# A nanobody against a Burkholderiales nucleotidyltransferase domain

The nanobody covered a helix with exposed hydrophobic side chains, a neighbouring strand and a polar loop. This surface belonged to a polymerase beta nucleotidyltransferase domain-containing protein from Burkholderiales. All structures and binding effects described here were predicted, and none was measured.

Target sequence: MSQPKDFGLSQRALDALRALFATCGPVRRAIVYGSRAKGNFREGSDIDIALDAPDLPFDALLRLSTQIDDLMLPWQVDLAVVSQIDNPDLLAHIDRVGKVLWKRPAAENSDHAR

Starting nanobody: QVQLVESGGGLVQAGGSLRLSCAASGRTLSDYVLAWFRQAPGKEREFVAAVDVDGDTYYADSVKGRFTISRDNAKNTVFLQMNSLKPEDTAVYYCAAFRYSPGNGPRVTLDYWGQGTQVTVSS

Structure prediction before any mutation:
Amino acid sequence: MSQPKDFGLSQRALDALRALFATCGPVRRAIVYGSRAKGNFREGSDIDIALDAPDLPFDALLRLSTQIDDLMLPWQVDLAVVSQIDNPDLLAHIDRVGKVLWKRPAAENSDHAR
Amino acid sequence: QVQLVESGGGLVQAGGSLRLSCAASGRTLSDYVLAWFRQAPGKEREFVAAVDVDGDTYYADSVKGRFTISRDNAKNTVFLQMNSLKPEDTAVYYCAAFRYSPGNGPRVTLDYWGQGTQVTVSS
């Protein structure tokens, strides 16, 4: 059975989260994981989001969490930064079940690797 | 029921000092990242300082060298020592508590806000 593409979130909530991530320059991708990505969440479950944002300072992570809270969502959003995750089981879980909620358009990103 | 209550705000002359406190009740917050934010009229809320569960501290560039955050887990309290105050520091100061799990990598969820304390720095 395919995963719900909305993660159990309203379109208003999805749009609001995406708009907020777009304003946070260091964030390249927002990846939903955990029960919301697997589709086996209970009503009221937190939403687990891993950020592909290796240049995001800790203060910006806290500020982003407060901006999400200002959206008045009925559940809490747990934010992690992928590059700072040191639990290999969690990284494997995100790789296996993670679903991209938002991705920064690639127009200004260039790969320096040759 | 968890409450965060800020105190220590007030009116101070530029160059002066204030010490803010934020006391938590209803839950021990030793496992939380504790932070101060501030909001001036007509401006967005901005980060001021944070102290994580390991005691590492983080400061906005605008307050580095002037403000010191500290925590006393036995009193369930976070402090903000504010020195060399400027009129630009005028704002309502809020404390916040974030769930934090260092054993699995840093993850944050905002759980609690305080109600705020006014700091006014006159020129």
């Amino acid at each position: 059975m395919s995963q719900p593409k909305d993660f159990g979130l309203s379109q208003r909530a999805l749009d609001a989260l995406r708009a907020l991530f777009a304003t946070c320059g260091p964030v390249r991708r927002a990846i939903v994981y955990g029960s919301r990505a697997k589709g086996n969440f209970r009503e009221g479950s937190d939403i687990d989001i891993a950020l592909d944002a290796p240049d995001l300072p800790f203060d910006a992570l806290l500020r982003l969490s407060t901006q999400i809270d200002d959206l008045m969502l009925p559940w809490q959003v747990d934010l992690a930064v992928v590059s700072q995750i040191d639990n290999p089981d969690l990284l494997a879980h995100i790789d296996r079940v993670g679903k991209v909620l938002w991705k920064r358009p690639a127009a200004e990103n260039s790969d320096h690797a040759r | 029921q968890v409450q965060l209550v800020e105190s220590g705000g007030g009116l101070v002359q530029a160059g002066g000092s204030l010490r803010l406190s934020c006391a938590a009740s209803g839950r021990t917050l030793s496992d939380y990242v504790l932070a101060w934010f501030r909001q001036a009229p007509g401006k967005e809320r901005e980060f001021v300082a944070a102290v994580d569960v390991d005691g590492d501290t983080y400061y906005a560039d605008s307050v580095k060298g002037r403000f010191t955050i500290s925590r006393d887990n036995a009193k369930n309290t976070v402090f903000l020592q504010m020195n060399s105050l400027k009129p630009e520091d005028t704002a309502v100061y809020y404390c916040a508590a974030f769930r934090y799990s260092p054993g699995n990598g840093p993850r944050v969820t905002l759980d609690y806000w305080g109600q705020g304390t006014q700091v006014t720095v006159s020129s």

Residues are numbered sequentially along each chain, without an antibody numbering scheme. Each design was built on, and compared with, the best so far, called the incumbent. Every change was to the binder.

## CDR3 and CDR2 across the site

The first design was F98->E/N104->E, both in CDR3. F98 had rested on target L62, S65 and T66, and N104 had hydrogen-bonded to target N87. Predicted affinity decreased sharply. The binder could no longer be placed with confidence. Either glutamate may have been responsible: one put charge against a leucine, and the other replaced a neutral group near target D86.

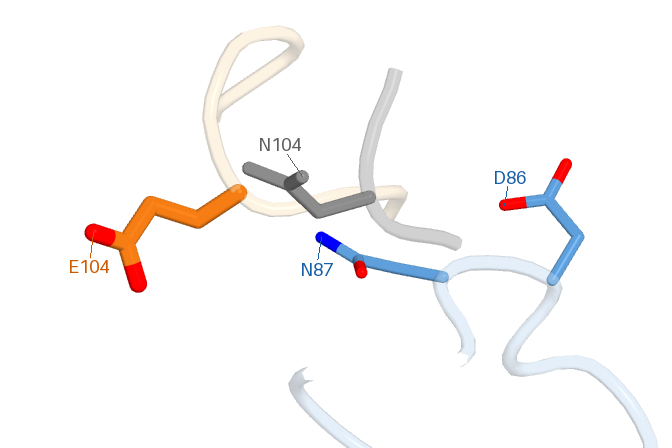
N104->E laid onto the earlier pose beside target D86 and N87, with the old side chain gray, the new one orange and target residues blue. Here and below, any dashes link polar atoms that lie close in one sampled model; the text counts only contacts that most of the models share.

In Y100->F/G105->D, CDR3 exchanged a tyrosine lying against target F58 and a glycine that grazed target Q84, I85 and D86. This was a far poorer predicted binder. It docked differently, with F100 on target A19, L20, Q67 and L71, and D105 without a consistent partner. An aspartate may have been unwelcome near target D86, though its effect was not isolated.

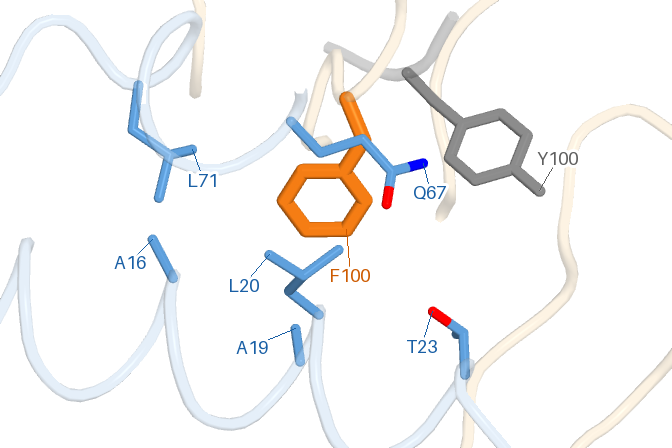
Y100->F with the earlier binder laid onto this design's pose, near target A16, A19, L20, T23, Q67 and L71.

Y58->K/G103->K replaced a CDR2 tyrosine that packed on target F58 and a CDR3 glycine at the fringe of target D86. The design was expected to be a weaker binder. K58 formed a salt bridge with target D59, K103 only brushed the target loop, and binder V33 lost target L62. The exposed ion pair apparently did not compensate for the pair's other effects.

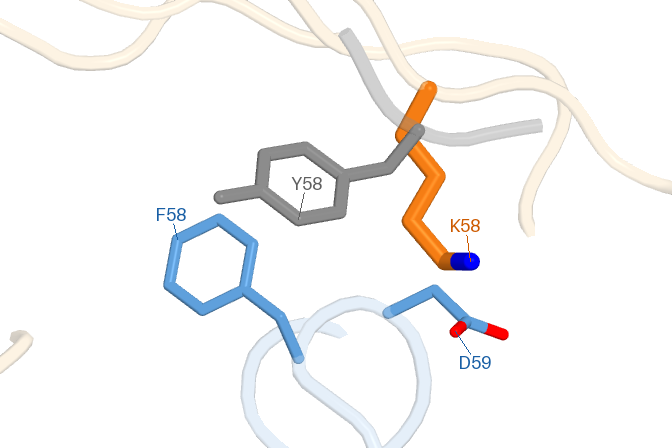
Y58->K beside target F58 and D59.

## CDR3 along the helix and strand

L110->P altered a residue that touched target T66 and D69 and whose backbone hydrogen-bonded to target S65 and Q76. Predicted affinity fell steeply. P110 touched target S65 and D69 but made neither hydrogen bond. Binder V108 gained a backbone bond to target S65, while binder F37 and F98 lost some helix packing. Proline lacks both a backbone NH and leucine's reach, and either could have mattered.

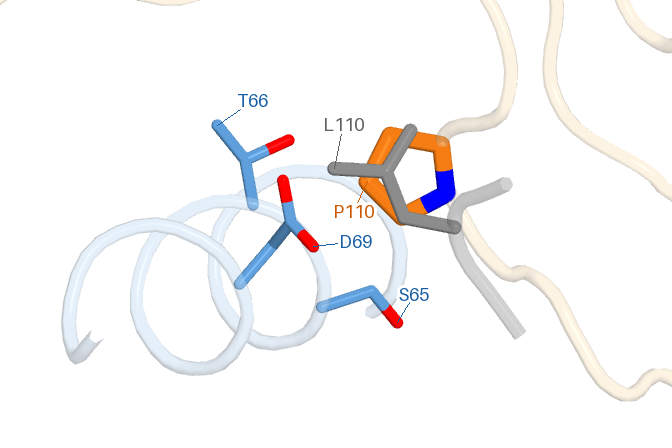
L110->P with target S65, T66 and D69.

P106->G/R107->F changed residues that sat on target Q84 and A80, respectively. The result was a poorer predicted binder. F107 packed on target D78 and A80, G106 made only glancing contacts, and binder D111 lost its hydrogen bond to target Q76. Removing a positive charge near an aspartate may have hurt, as may loosening the loop with glycine.

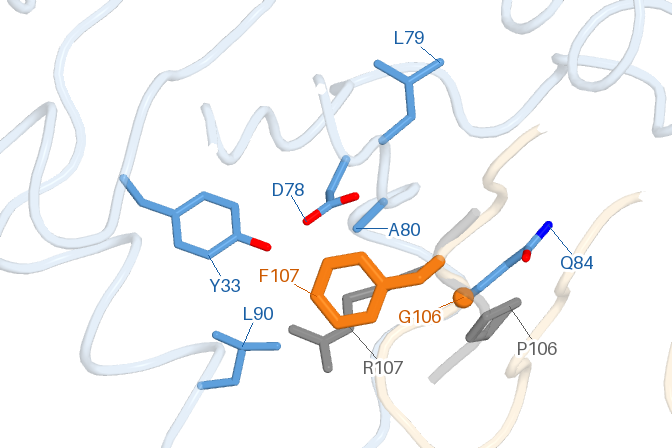
P106->G/R107->F with target Y33, D78, L79, A80, Q84 and L90.

D111->P removed that aspartate, the partner of target Q76. Predicted affinity increased, and the design became the incumbent. P111 lay on target T66 and D69. Binder T109 gave up target Q76 and D78 and took over the backbone bond to target S65 from L110, while framework F47 gained target R63. Proline probably settled the loop against the helix while removing a negative charge near target D69.

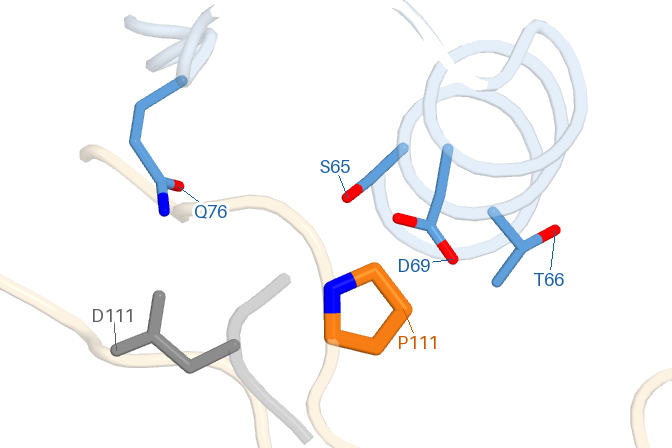
D111->P with target S65, T66, D69 and Q76.

L110->S shortened a leucine that now nestled among target S65, I68, D69 and V77. This design was expected to bind more weakly. S110 hydrogen-bonded to target D69 but no longer reached I68 or V77, and binder R107 lost target A80. A polar bond seemed a poor trade for hydrophobic burial.

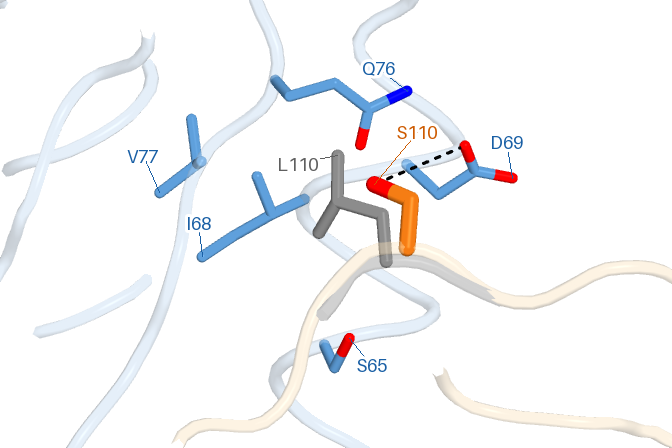
L110->S with target S65, I68, D69, Q76 and V77.

## The hydrophobic patches and their edges

V33->R/G105->S replaced a CDR1 valine on target F58 and L62 and the glycine skimming target Q84 and D86. Predicted affinity decreased. R33 kept only target F58. S105 reached target L90, but binder P106 and R107 lost their packing on target Q84 and A80. A long, charged side chain plausibly suited the hydrophobic patch less well than valine, although the serine could have contributed.

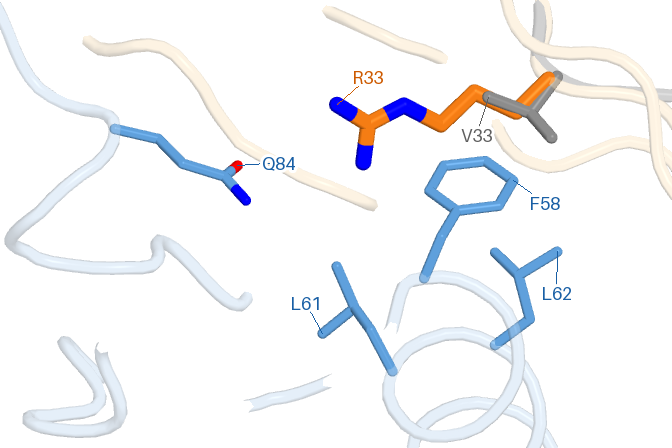
V33->R with target F58, L61, L62 and Q84.

L110->Y put an aromatic ring in place of the leucine among target S65, I68, D69 and V77. It was a poorer predicted binder. Y110 lay against target D69 and Q76, away from I68 and V77. Together with the serine result, this suggested a recess that favored leucine's size and shape.

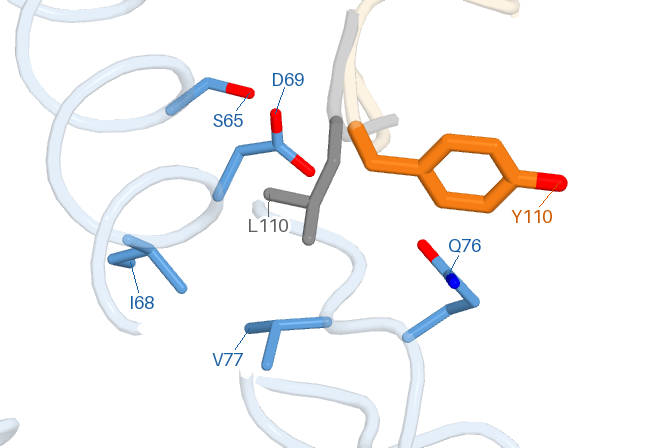
L110->Y with target S65, I68, D69, Q76 and V77.

In R107->K/V108->L, the arginine had lain along target D78, L79 and A80. The valine had touched target L61 and paired its backbone with target L79. The design was expected to be a stronger binder, and both changes were carried forward. K107 formed salt bridges with target D48 and D78, while L108 kept the valine's contacts. The ion pairs were the visible gain, but a better fit by leucine could not be excluded.

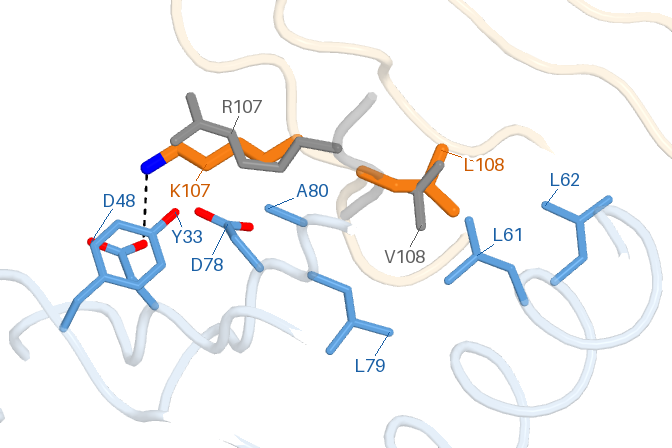
R107->K/V108->L with target Y33, D48, L61, L62, D78, L79 and A80.

P106->L/L110->P changed a proline now only loosely near target A80 and Q84, along with the leucine in the recess by target I68 and V77. Predicted affinity dropped greatly. L106 found no firm packing, and P110 touched only target Q76. Binder T109, P111 and W113 lost contacts with target S65, T66 and D69, respectively. This resembled the earlier proline at 110, suggesting that the base of CDR3 had again been disturbed.

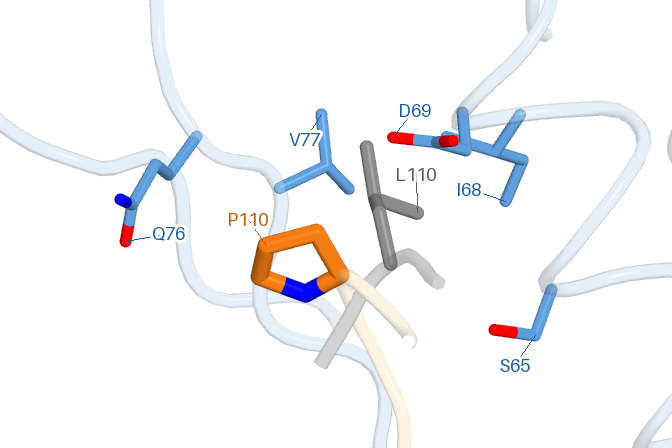
L110->P with target S65, I68, D69, Q76 and V77.

G105->T/P106->A replaced residues that had only light contact, the glycine with target L90 and the proline with target A80 and Q84. This better predicted binder became the incumbent. T105 packed on target L90, and A106 on target Q84 and I85. Binder N104 gained backbone bonds to target D86, and Y100 regained target F58. The pair probably let the CDR3 tip lie closer, though neither change was tried alone.

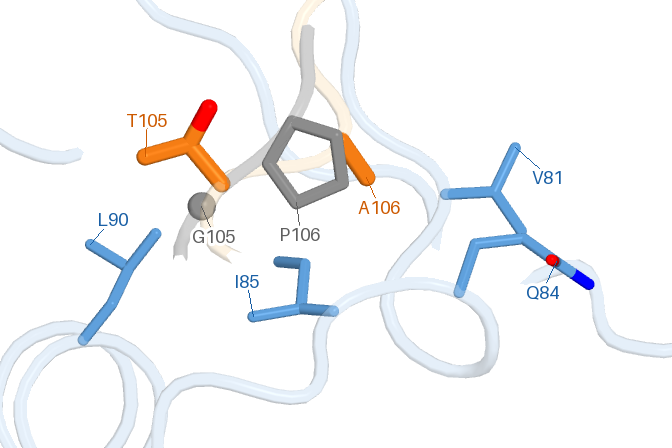
G105->T/P106->A with target V81, Q84, I85 and L90.

A106->I/L108->F enlarged the alanine on target Q84 and I85, and the leucine that now touched target L61 and L62 as well as pairing with L79. The design was expected to be a much weaker binder. F108 kept those contacts and added target F58, but I106 lost close packing. Binder F47, Y100 and N104 also lost contacts. Extra bulk at one or both positions may have pushed the loop out of place.

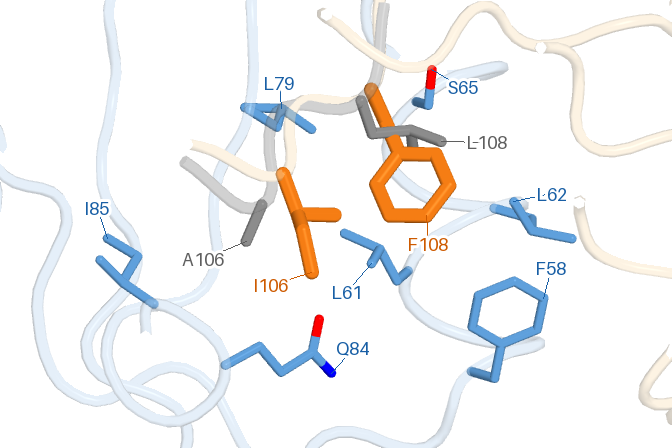
A106->I/L108->F with target F58, L61, L62, S65, L79, Q84 and I85.

## Around target F58 and the D86–N87 loop

Y100->F/N104->G changed the tyrosine on target F58 and an asparagine that bonded through its backbone to target D86 and N87, and through its side chain to N87. Predicted affinity was essentially unchanged, and the incumbent stayed. F100 had no lasting target contact, but G104 kept backbone pairing with both loop residues, and binder G103 added a bond to target N87. The backbone appeared to matter more here than the asparagine side chain.

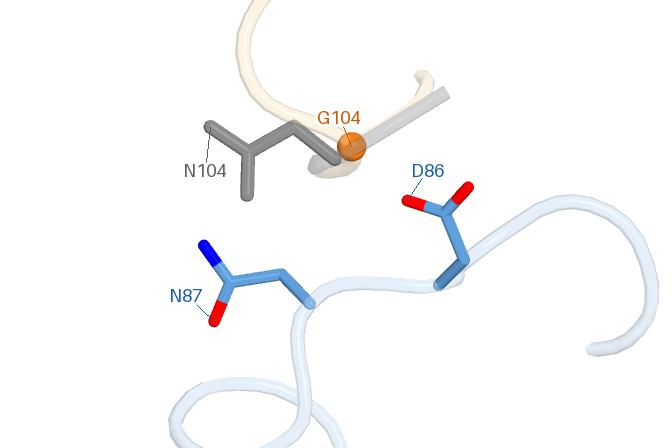
N104->G with target D86 and N87.

V33->Y enlarged the CDR1 valine on target F58 and L62. Predicted affinity decreased. Like arginine before it, Y33 kept target F58 and lost L62, while binder A50 picked up F58. Binder Y100 came off target F58, and N104 lost its bonds to target D86. A large side chain here probably crowded the neighbouring CDR3.

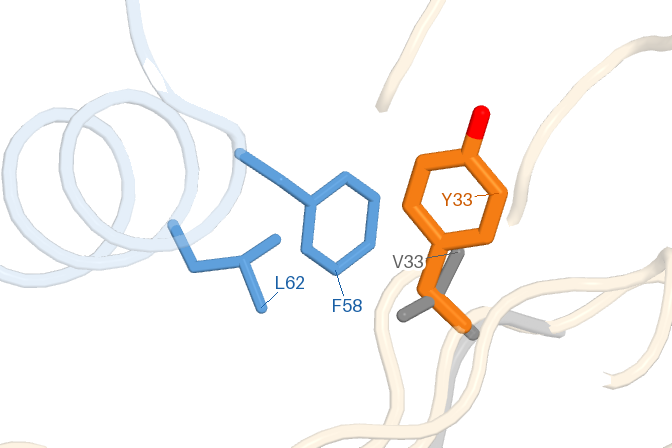
V33->Y with target F58 and L62.

Y100->G stripped away the ring that lay on target F58. The design was a poorer predicted binder. G100 held no target contact, and binder N104 lost backbone bonds to target D86 and N87. Because F100 had also left target F58 without an overall penalty, the ring may have mattered chiefly by supporting the shape of CDR3.

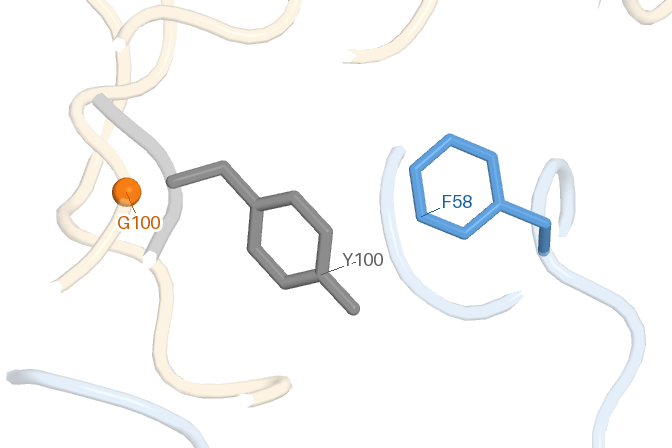
Y100->G beside target F58.

N104->K/L108->V replaced the asparagine bonded to target D86 and N87 and shortened the leucine on target L61 and L62. It was expected to be a weaker binder. K104 kept only a backbone bond to target D86, with no salt bridge. V108 still touched target L61 and paired with L79 but lost L62, and binder Y100 lost target F58. Poorer loop pairing and reduced hydrophobic contact were both plausible causes.

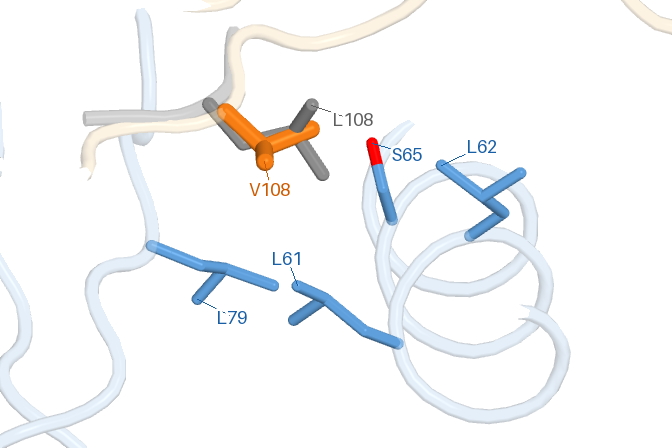
L108->V with target L61, L62, S65 and L79.

Y58->R/G103->N changed the CDR2 tyrosine on target F58 and the glycine just grazing target Q84 and D86. Predicted affinity stayed about level, so the incumbent was kept. R58 only brushed target F58, and N103 remained peripheral. The contacts did not explain why this pair was tolerated when the lysine pair was not.

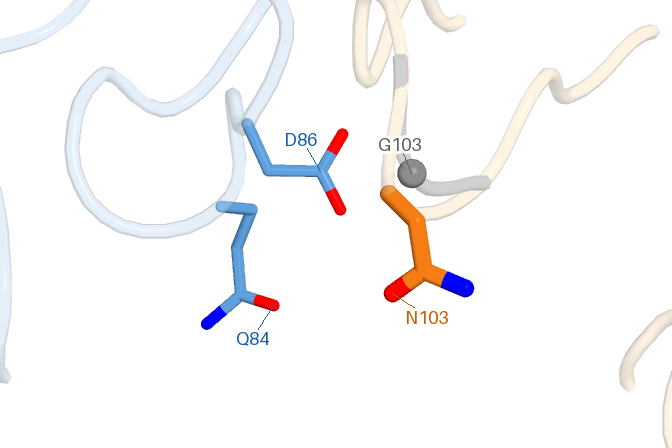
G103->N with target Q84 and D86.

## The interface as a whole

The best design carried G105->T/P106->A/R107->K/V108->L/D111->P. It was a far better predicted binder than the starting nanobody, with a confidently modelled interface.

Final nanobody: QVQLVESGGGLVQAGGSLRLSCAASGRTLSDYVLAWFRQAPGKEREFVAAVDVDGDTYYADSVKGRFTISRDNAKNTVFLQMNSLKPEDTAVYYCAAFRYSPGNTAKLTLPYWGQGTQVTVSS

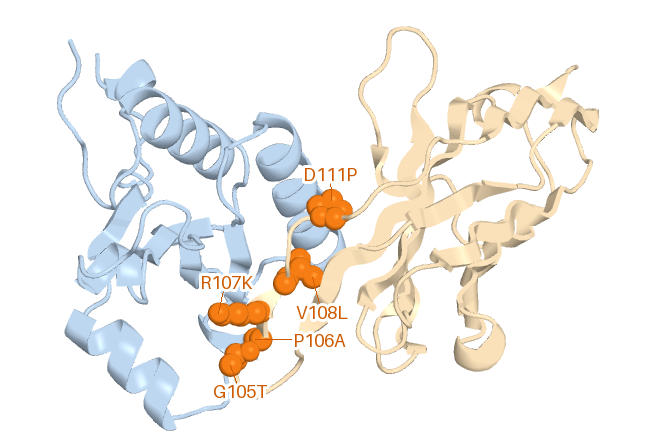
The final complex, with the target pale blue, the binder pale orange and side chains that differ from the start as orange spheres.

The predictions favored closely fitted hydrophobic contact with the target helix: compact V33 on target F58 and L62, L108 on target L61 and L62, L110 by target I68 and V77, and P111 on target T66 and D69. Binder F37, F47, F98 and W113 also covered this helix, and R45 paired with target D70, though none was tested alone.

Along the strand and loop, they favored lysine at binder 107 facing target D48 and D78, small residues such as threonine and alanine at 105 and 106, and an aromatic ring at 100. The better designs kept backbone pairing from binder 108 to target L79, and the best added pairing from 104 to target D86 and N87.

The predictions argued against large side chains at binder 33, glycine at 100, and proline, serine or tyrosine at 110. With less certainty, since the changes came in pairs, they also disfavored bulk at 106, an aromatic at 107 or 108, and acidic residues at 98, 104 or 105.